# Nanobody Against Stathmin-1-A: A Review of the Interface

## The target and its site

The target is Stathmin-1-A, listed as a bacterial protein; the chain used here may be only one domain of it. The binder is a nanobody, a single antibody domain that makes most of its contacts through three loops, CDR1, CDR2 and CDR3. All structures here are computer models, and the outcomes are estimates drawn from predicted interface scores; nothing has been measured. Residues are numbered sequentially along each chain, not by an antibody scheme.

Target sequence: MEIIYPPLVEQGIKYYSETENEPVDKGEFYRAMVDKKLITETGLPTEHAIEQGFVKDYYEKQNLSFEEFLDIYPIFQKYDADLFKFIDGFWEIPVDLKIELMEMLETDQLDYDDEQQINIYLEDR

Starting nanobody sequence: QVKLEESGGGLVQAGRSLRLSCAASEHLAGFFLVGWFRQAPGKERESVAVISNVLDRTSYADSVKGRFTISRDNAKKTLYLQMNSLKPEDTAVYYCAARRLGPSSGWSWGQGTQVTVSS

Structure prediction before any mutation:
Amino acid sequence: MEIIYPPLVEQGIKYYSETENEPVDKGEFYRAMVDKKLITETGLPTEHAIEQGFVKDYYEKQNLSFEEFLDIYPIFQKYDADLFKFIDGFWEIPVDLKIELMEMLETDQLDYDDEQQINIYLEDR
Amino acid sequence: QVKLEESGGGLVQAGRSLRLSCAASEHLAGFFLVGWFRQAPGKERESVAVISNVLDRTSYADSVKGRFTISRDNAKKTLYLQMNSLKPEDTAVYYCAARRLGPSSGWSWGQGTQVTVSS
């Protein structure tokens, strides 16, 4: 049975391993994050971590500029800007694109970051 | 949303040195990872030097170890790459990058600065 650490710890390990050749102990990583007051003992981001920019609080808000919207969802930078419509304060995609993205999720054609962005965008859509 | 702007690139003879700078709109010590990447013509972008702000570790690509040094000045919101003993193989566009944790997170990139090393 593998020990499962809080989501932010697991995410950090994944990103760290993409640029580091040496292995890192998950427990050491978790303790370092807690000791630096970046997460609570239960693995939630602290206010300090959000204020310092260590953890981005990525929630869509009404009346974002298109540039701000693309900053939340970088995957959408590859699509023609004319596809996006500003409706009731939010940037919306056409139905055909929504279907395409859902298909890409089902067939595992997305890297980790793209998958997370699409899941979040589509969650209440 | 962090803005990153590289400078210090140029044309330099092999064996010489360059120092790249990256001005950031936010304090770099607040990011999960900060670093330098490069992309040579016809190749994929690769990491060159990265600082972890959790483990306080620095990693370097094997091809630059002993020649390149990453450093930062948190008060000036600036990341540096000291590149010594440059080789033609180091010719690339160099990018400053920073990464946060959380939903929808990815690398934030600068515009890049060209480094060309002539033989």
């Amino acid at each position: 049975m593998e020990i499962i650490y809080p989501p932010l710890v697991e995410q950090g390990i994944k990103y760290y391993s993409e640029t580091e050749n040496e292995p890192v102990d998950k427990g050491e990583f978790y303790r370092a994050m807690v000791d630096k007051k970046l997460i609570t003992e239960t693995g939630l981001p602290t206010e300090h971590a959000i204020e310092q920019g260590f953890v981005k609080d990525y929630y869509e808000k009404q009346n974002l500029s298109f540039e701000e919207f693309l900053d939340i969802y970088p995957i959408f930078q590859k699509y023609d800007a004319d596809l996006f419509k500003f409706i009731d304060g939010f940037w919306e995609i056409p139905v055909d694109l929504k279907i395409e993205l859902m298909e890409m999720l089902e067939t595992d054609q997305l890297d980790y970051d793209d998958e997370q962005q699409i899941n979040i965008y589509l969650e209440d859509r | 949303q962090v803005k990153l702007e590289e400078s210090g690139g140029g044309l330099v003879q092999a064996g010489r040195s360059l120092r790249l700078s990256c001005a950031a709109s936010e304090h770099l010590a607040g990011f999960f990872l900060v670093g330098w990447f490069r992309q040579a013509p016809g190749k994929e972008r690769e990491s060159v030097a990265v600082i972890s702000n959790v483990l306080d570790r620095t990693s370097y690509a094997d091809s630059v170890k002993g020649r390149f040094t990453i450093s930062r000045d948190n008060a000036k919101k600036t990341l540096y790459l000291q590149m010594n003993s440059l080789k033609p193989e180091d010719t690339a566009v160099y990018y400053c990058a920073a990464r946060r944790l959380g939903p929808s997170s990815g690398w934030s990139w600068g515009q890049g600065t060209q480094v060309t090393v002539s033989s």

The site on the target combines a greasy patch with a charged rim. Leu8, Phe29, Ala32, Met33, Phe54 and Val55 supply most of the hydrophobic surface, with Tyr15 and Tyr16 beside them. Around these sit acidic residues (Glu18, Glu20, Glu28 and Asp113) and two lysines, Lys36 and Lys56.

In the starting model, all three binder loops reached this site. From CDR1, Gly30 formed a backbone-to-backbone hydrogen bond with target Phe54, while Phe32 and Leu33 lay against the tyrosines. From CDR2, Val54 and Leu55 covered the greasy patch, and Asp56 formed a salt bridge with target Lys36. From CDR3, Arg99 paired with target Glu18 and Asp113, and Leu101 sat among Gln11, Gly12, Tyr15 and Phe54.

## CDR2 and the tip of CDR3

The first variant combined three mutations, S52N, R57K and G102L. In the starting design, which was the first running best, Ser52 in CDR2 rested on target Tyr16, and Arg57, also in CDR2, formed a salt bridge with target Glu28. Gly102, near the tip of CDR3, offered only a backbone hydrogen bond to target Gln11.

The variant scored above the starting design and became the running best, so all three mutations were carried forward. Asn52 still rested on Tyr16, and Lys57 kept the salt bridge with Glu28. The larger change was at Leu102, which now contacted Val55, Tyr112 and Asp113 and shared backbone hydrogen bonds with Phe54 and Lys56. A plausible reason is that leucine brought a hydrophobic side chain to a place where glycine had none, but the three mutations arrived together and their effects cannot be separated.

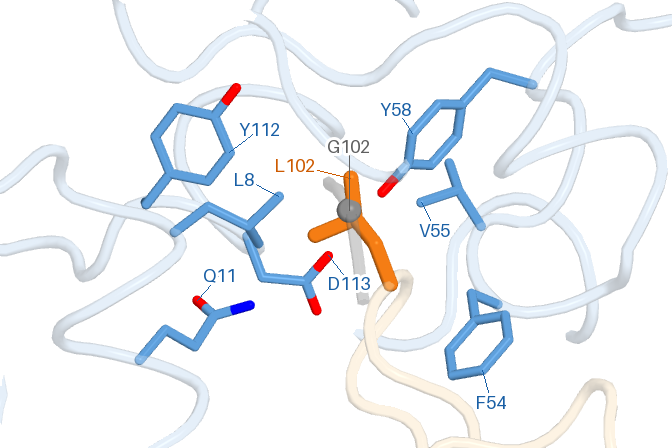
Close-up of G102L, with the old side chain in gray, the new one in orange and target residues Leu8, Gln11, Phe54, Val55, Tyr58, Tyr112 and Asp113 in blue. In every panel, a dashed line is a polar contact in that particular model; only those that persist from model to model count as bonds in the text.

## CDR2 over the greasy patch

The next variant carried N53L. Asn53 sits in CDR2, where its side chain lay against target Phe54.

The mutation was disfavored by the calculation, and asparagine stayed. Leu53 lost the contact with Phe54 and came only marginally close to target Lys36. Leucine probably gained little there, since a charged lysine is a poor partner for a greasy side chain.

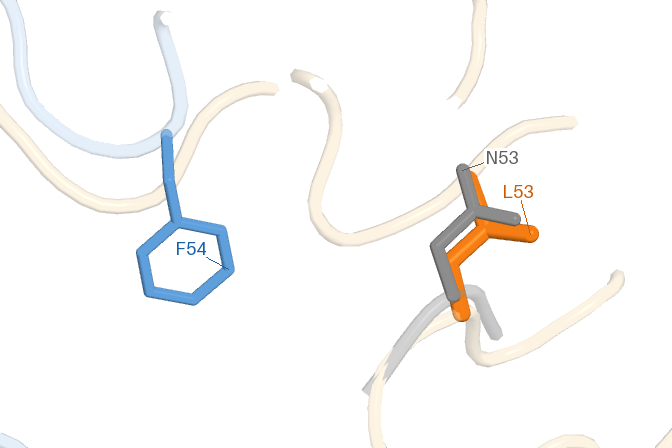
Close-up of N53L, with target residue Phe54 drawn.

One position along, V54P replaced a valine that was well buried in the running best. Val54 contacted target Phe29, Ala32, Met33 and Phe54, the heart of the hydrophobic patch.

This variant scored below the running best and was set aside. Pro54 kept Phe54 and picked up Leu38, but its contacts with Phe29, Ala32 and Met33 were gone. The likely cost was that lost hydrophobic contact.

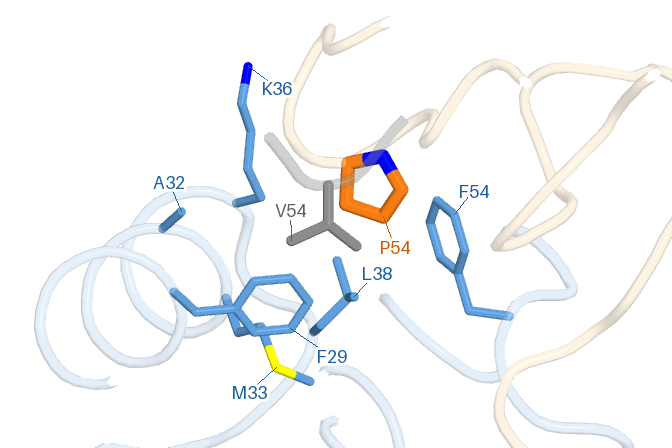
Close-up of V54P, with target residues Phe29, Ala32, Met33, Lys36, Leu38 and Phe54 drawn.

## CDR3 from base to tip

Another variant made three mutations at once: N53A in CDR2, and R99D and L102F in CDR3. Asn53 lay against target Phe54. Arg99 contacted target Tyr15 and formed a salt bridge with Glu18. Leu102 contacted Val55, Tyr112 and Asp113 and shared backbone hydrogen bonds with Phe54 and Lys56.

The combination was expected to reduce affinity by a large margin, and none of it was kept. Ala53 still met Phe54, and Phe102 found a broad set of neighbors in Leu8, Gln11, Val55, Tyr58 and Gln116, though it kept only the backbone bond with Lys56. Asp99 made no more than a glancing contact with Tyr15, and the salt bridge was gone. Placing a negative charge near the negative Glu18 is a likely contributor, but the variant does not isolate it.

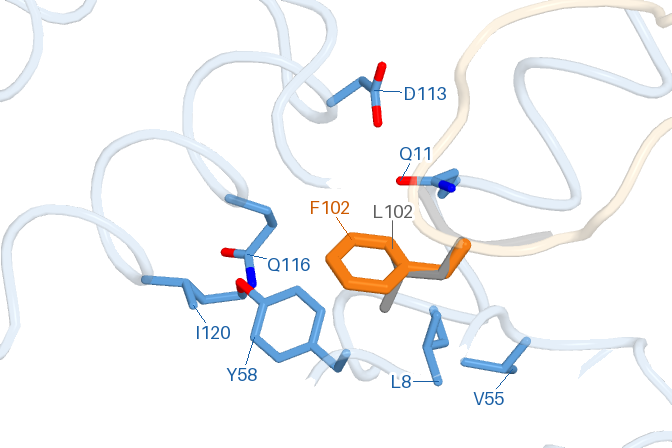
Close-up of L102F, with target residues Leu8, Gln11, Val55, Tyr58, Asp113, Gln116 and Ile120 drawn.

L102V then tested position 102 alone. The leucine it replaced had the same contacts as before: Val55, Tyr112 and Asp113, plus the two backbone hydrogen bonds.

The calculation could barely tell this variant from the running best, and leucine was retained. Val102 contacted Leu8, Val55 and Tyr112, and both backbone bonds survived. Valine is smaller than leucine but still hydrophobic, which may be why so little changed.

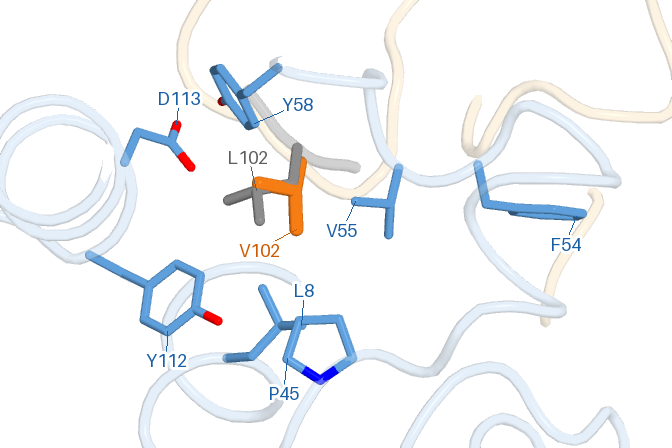
Close-up of L102V, with target residues Leu8, Pro45, Phe54, Val55, Tyr58, Tyr112 and Asp113 drawn.

## CDR1 beside the tyrosines

L33I changed the shape of a side chain in CDR1 while leaving it hydrophobic. Leu33 rested on target Tyr16.

The variant scored below the running best, so Leu33 remained. Ile33 had only slight contact with Tyr15 and Thr19, while Leu55 of the binder took up a contact with Tyr16. Elsewhere, a hydrogen bond from the binder's Ser47 to target Glu20 disappeared. Leucine and isoleucine are so alike in size and polarity that these contacts do not clearly account for the drop.

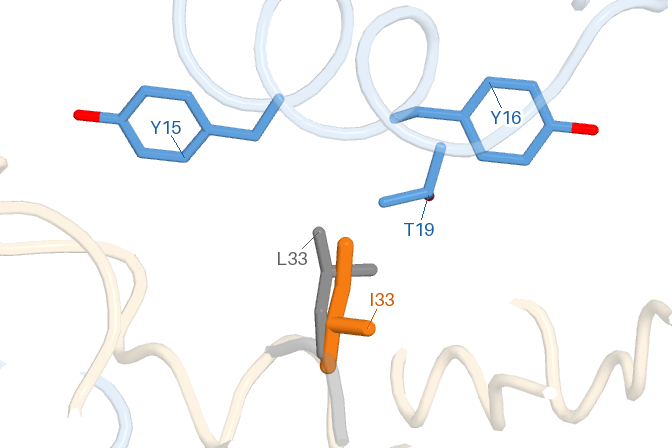
Close-up of L33I, with target residues Tyr15, Tyr16 and Thr19 drawn.

## CDR3 beside Asp113 and the hydrophobic core

Ser104 sits in CDR3, where it touched target Tyr15 and made a backbone hydrogen bond to Asp113. The mutation S104I gave this position a larger, greasy side chain.

It was disfavored by the calculation, and serine stayed. Ile104 touched Gln11, Tyr15 and Asp113, but the backbone hydrogen bond to Asp113 was missing, as was the salt bridge between the binder's Arg99 and target Glu18. A hydrophobic side chain is probably a poor match for the charged Asp113.

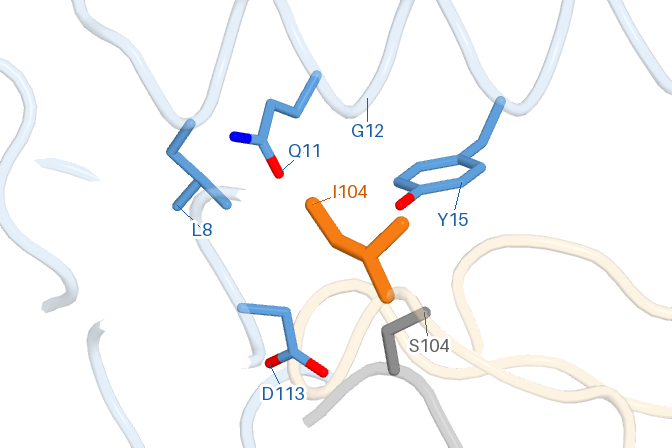
Close-up of S104I, with target residues Leu8, Gln11, Gly12, Tyr15 and Asp113 drawn.

S104N put a polar side chain at the same position, replacing the serine that touched Tyr15 and bonded through its backbone to Asp113.

Its score was essentially level with the running best, so the change was not adopted. Asn104 kept the contact with Tyr15 and the backbone bond to Asp113, and its side chain also lay against Asp113. Staying polar beside an acidic residue may explain why nothing was lost.

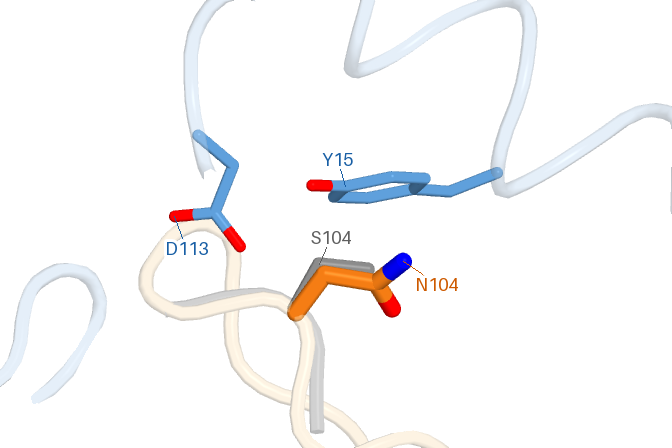
Close-up of S104N, with target residues Tyr15 and Asp113 drawn.

L101I addressed the residue at the center of CDR3. In the running best, Leu101 contacted target Leu8, Met33 and Phe54 and shared a backbone-to-backbone hydrogen bond with Phe54.

The variant was expected to reduce affinity, and leucine was kept. Ile101 nevertheless showed the same contacts and the same backbone bond, so the contacts do not explain the result.

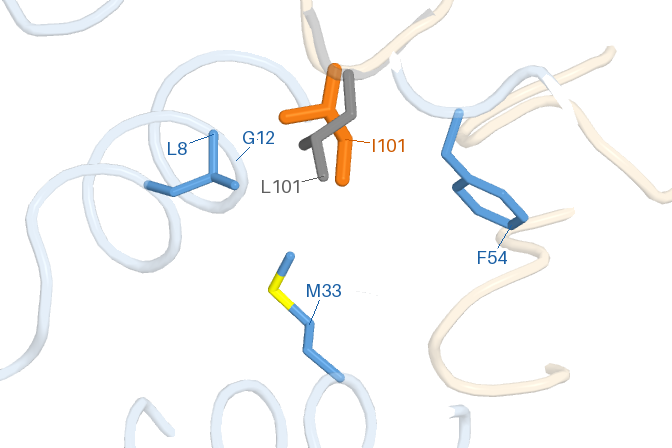
Close-up of L101I, with target residues Leu8, Gly12, Met33 and Phe54 drawn.

## CDR3 beside Lys56

P103D replaced a proline near the end of the CDR3 contact surface. Pro103 lay against target Lys56, Tyr58, Pro74 and Gln117.

The calculation favored this mutation, and it joined the running best. Asp103 gave up the contacts with Tyr58, Pro74 and Gln117, but formed a salt bridge with Lys56 and a backbone hydrogen bond to Tyr15. The pairing of opposite charges with Lys56 is the most likely reason for the gain.

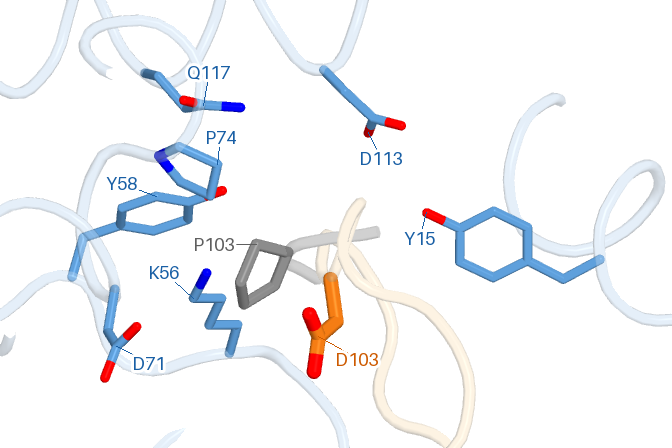
Close-up of P103D, with target residues Tyr15, Lys56, Tyr58, Asp71, Pro74, Asp113 and Gln117 drawn.

## CDR1 at the edge and the center

A29S altered a small CDR1 residue at the margin of the interface. Ala29 only grazed target Phe54.

The score hardly moved, and alanine was kept. Ser29 grazed Phe54 just as lightly. A small side chain with so little contact had little to gain or lose.

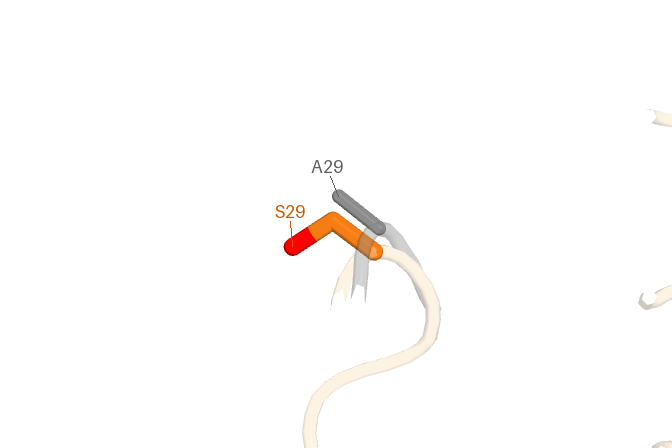
Close-up of A29S, where no target residue is close enough to be drawn.

L33D put a charged residue at position 33 of CDR1. The leucine there was still resting on target Tyr16.

This variant scored above the running best and replaced it, carrying Asp33 forward. Asp33 itself settled into no lasting contact with the target. The new contacts were elsewhere in the binder: Phe32 met Phe54, the backbone of Asn53 bonded to Lys36, and the Arg99 side chain bonded to the backbone of Tyr15. Some contacts with Thr19 were lost. Because Asp33 touches nothing firmly, the contacts show what accompanied the gain but not its cause.

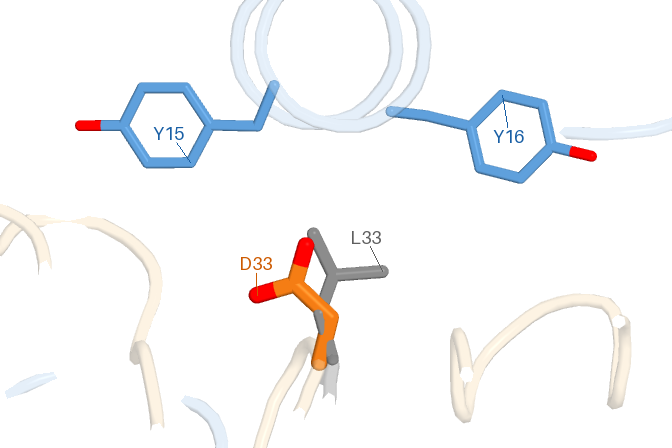
Close-up of L33D, with target residues Tyr15 and Tyr16 drawn.

## CDR2 and CDR3 together

A further variant joined V54N and K57E in CDR2 with L101A in CDR3. Val54 contacted target Phe29, Ala32, Met33 and Phe54. Lys57 now had only a slight contact with Tyr16. Leu101 contacted Leu8, Gln11, Gly12, Tyr15 and Phe54 and shared backbone hydrogen bonds with Phe54 and Lys56.

The variant scored far below the running best and was dropped. The model gave no trustworthy placement for it, so its new contacts cannot be described. Two hydrophobic side chains had been made polar or cut short, which plausibly weakened the hold on the greasy patch, though the three mutations cannot be told apart.

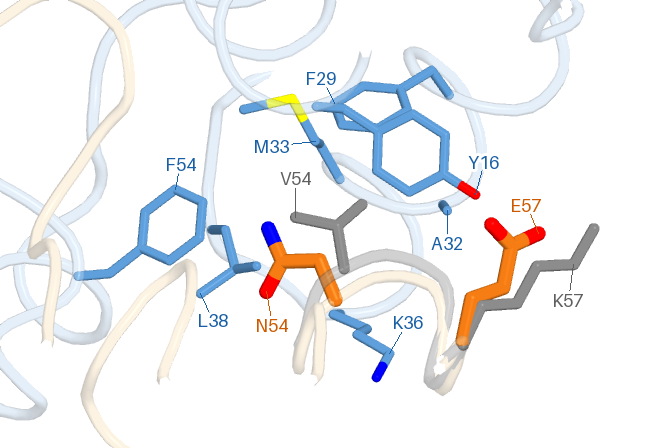
Close-up of V54N and K57E, with the variant laid onto the earlier design's pose and target residues Tyr16, Phe29, Ala32, Met33, Lys36, Leu38 and Phe54 drawn.

L101Y placed a large aromatic residue at the center of CDR3. Leu101 had the same five side-chain neighbors and two backbone bonds just described.

The calculation disfavored the change, and leucine remained. The Tyr101 side chain formed hydrogen bonds to the backbone of Leu8 and Gly12 and touched Met33, Phe54 and Val55. In exchange, the backbone bonds with Phe54 and Lys56 were lost, along with contacts made by the neighboring Arg100, Leu102 and Ser104. Tyrosine's greater size may have disturbed the fit of the loop.

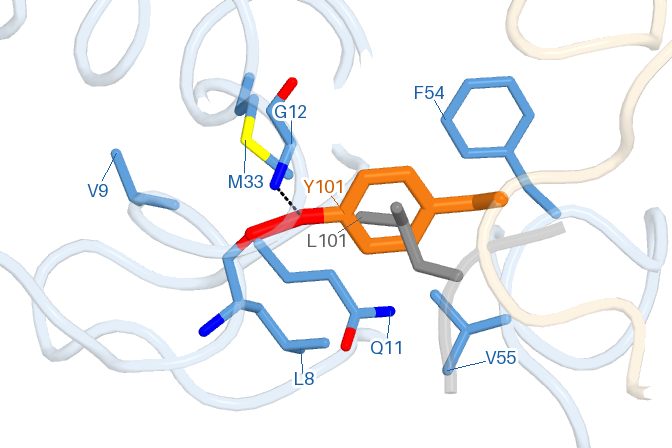
Close-up of L101Y, with target residues Leu8, Val9, Gln11, Gly12, Met33, Phe54 and Val55 drawn.

## All three loops at once

One variant spanned all three loops, with G30N in CDR1, N52S in CDR2 and R99D in CDR3. Gly30 shared a backbone-to-backbone hydrogen bond with target Phe54, and Asn52 rested on Tyr16. Arg99 contacted Tyr15, bonded through its side chain to the Tyr15 backbone, and formed a salt bridge with Glu18.

It was expected to reduce affinity severely, and the running best stood. Again the model offered no reliable pose from which to read new contacts. Reversing the charge opposite Glu18 is a reasonable suspect, but the other two mutations may have contributed.

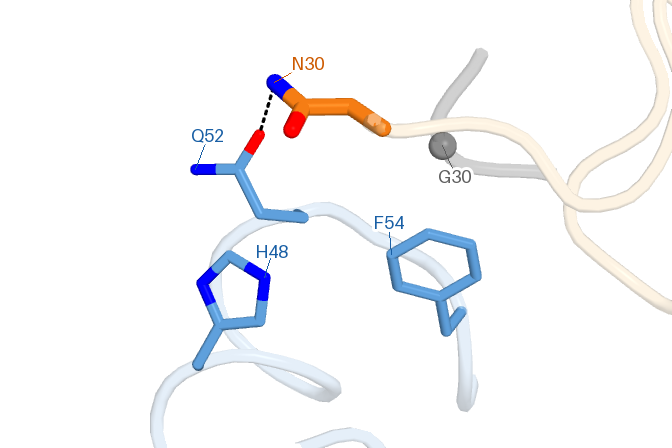
Close-up of G30N, with target residues His48, Gln52 and Phe54 drawn.

## The final interface

The overall best was the variant that introduced L33D. It differs from the starting design by L33D, S52N, R57K, G102L and P103D, and it scored far above that start.

Final nanobody sequence: QVKLEESGGGLVQAGRSLRLSCAASEHLAGFFDVGWFRQAPGKERESVAVINNVLDKTSYADSVKGRFTISRDNAKKTLYLQMNSLKPEDTAVYYCAARRLLDSSGWSWGQGTQVTVSS

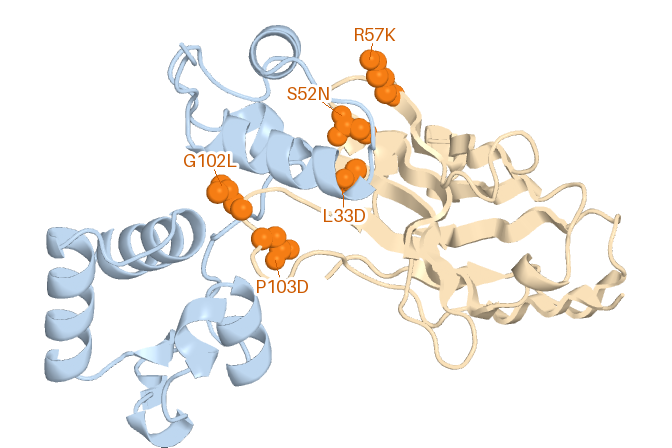
The whole final complex, with the target in pale blue, the binder in pale orange and the side chains that differ from the start as orange spheres.

## What this target wants from a binder

The predictions favor a hydrophobic center held in place by polar and charged contacts. Position 101 carries much of that center, against Leu8, Gly12 and Phe54. Leucine was preferred there over isoleucine and tyrosine, and alanine appeared only in a combination that scored far lower. Position 54 should stay hydrophobic and keep its reach to Phe29, Ala32 and Met33, as valine does and proline did not. Position 102 accepts leucine or valine about equally; phenylalanine was tried only alongside other mutations.

Around that center, charge appears to matter. Arginine at 99 faces Glu18, and both variants with aspartate there fell sharply, though never with that mutation alone. Aspartate at 103 was favored near Lys56, although the final model shows contact there without the salt bridge. Position 104 is best kept small or polar near Asp113, and asparagine at 53 was preferred over leucine.

Position 33 favored aspartate over leucine, and leucine over isoleucine, for reasons the contacts leave open. Position 29 seems to matter little. Asp56, which pairs with Lys36, and Phe32, which lies among the aromatic residues, were never varied; their contacts are a reason to keep them, not proof that they are needed.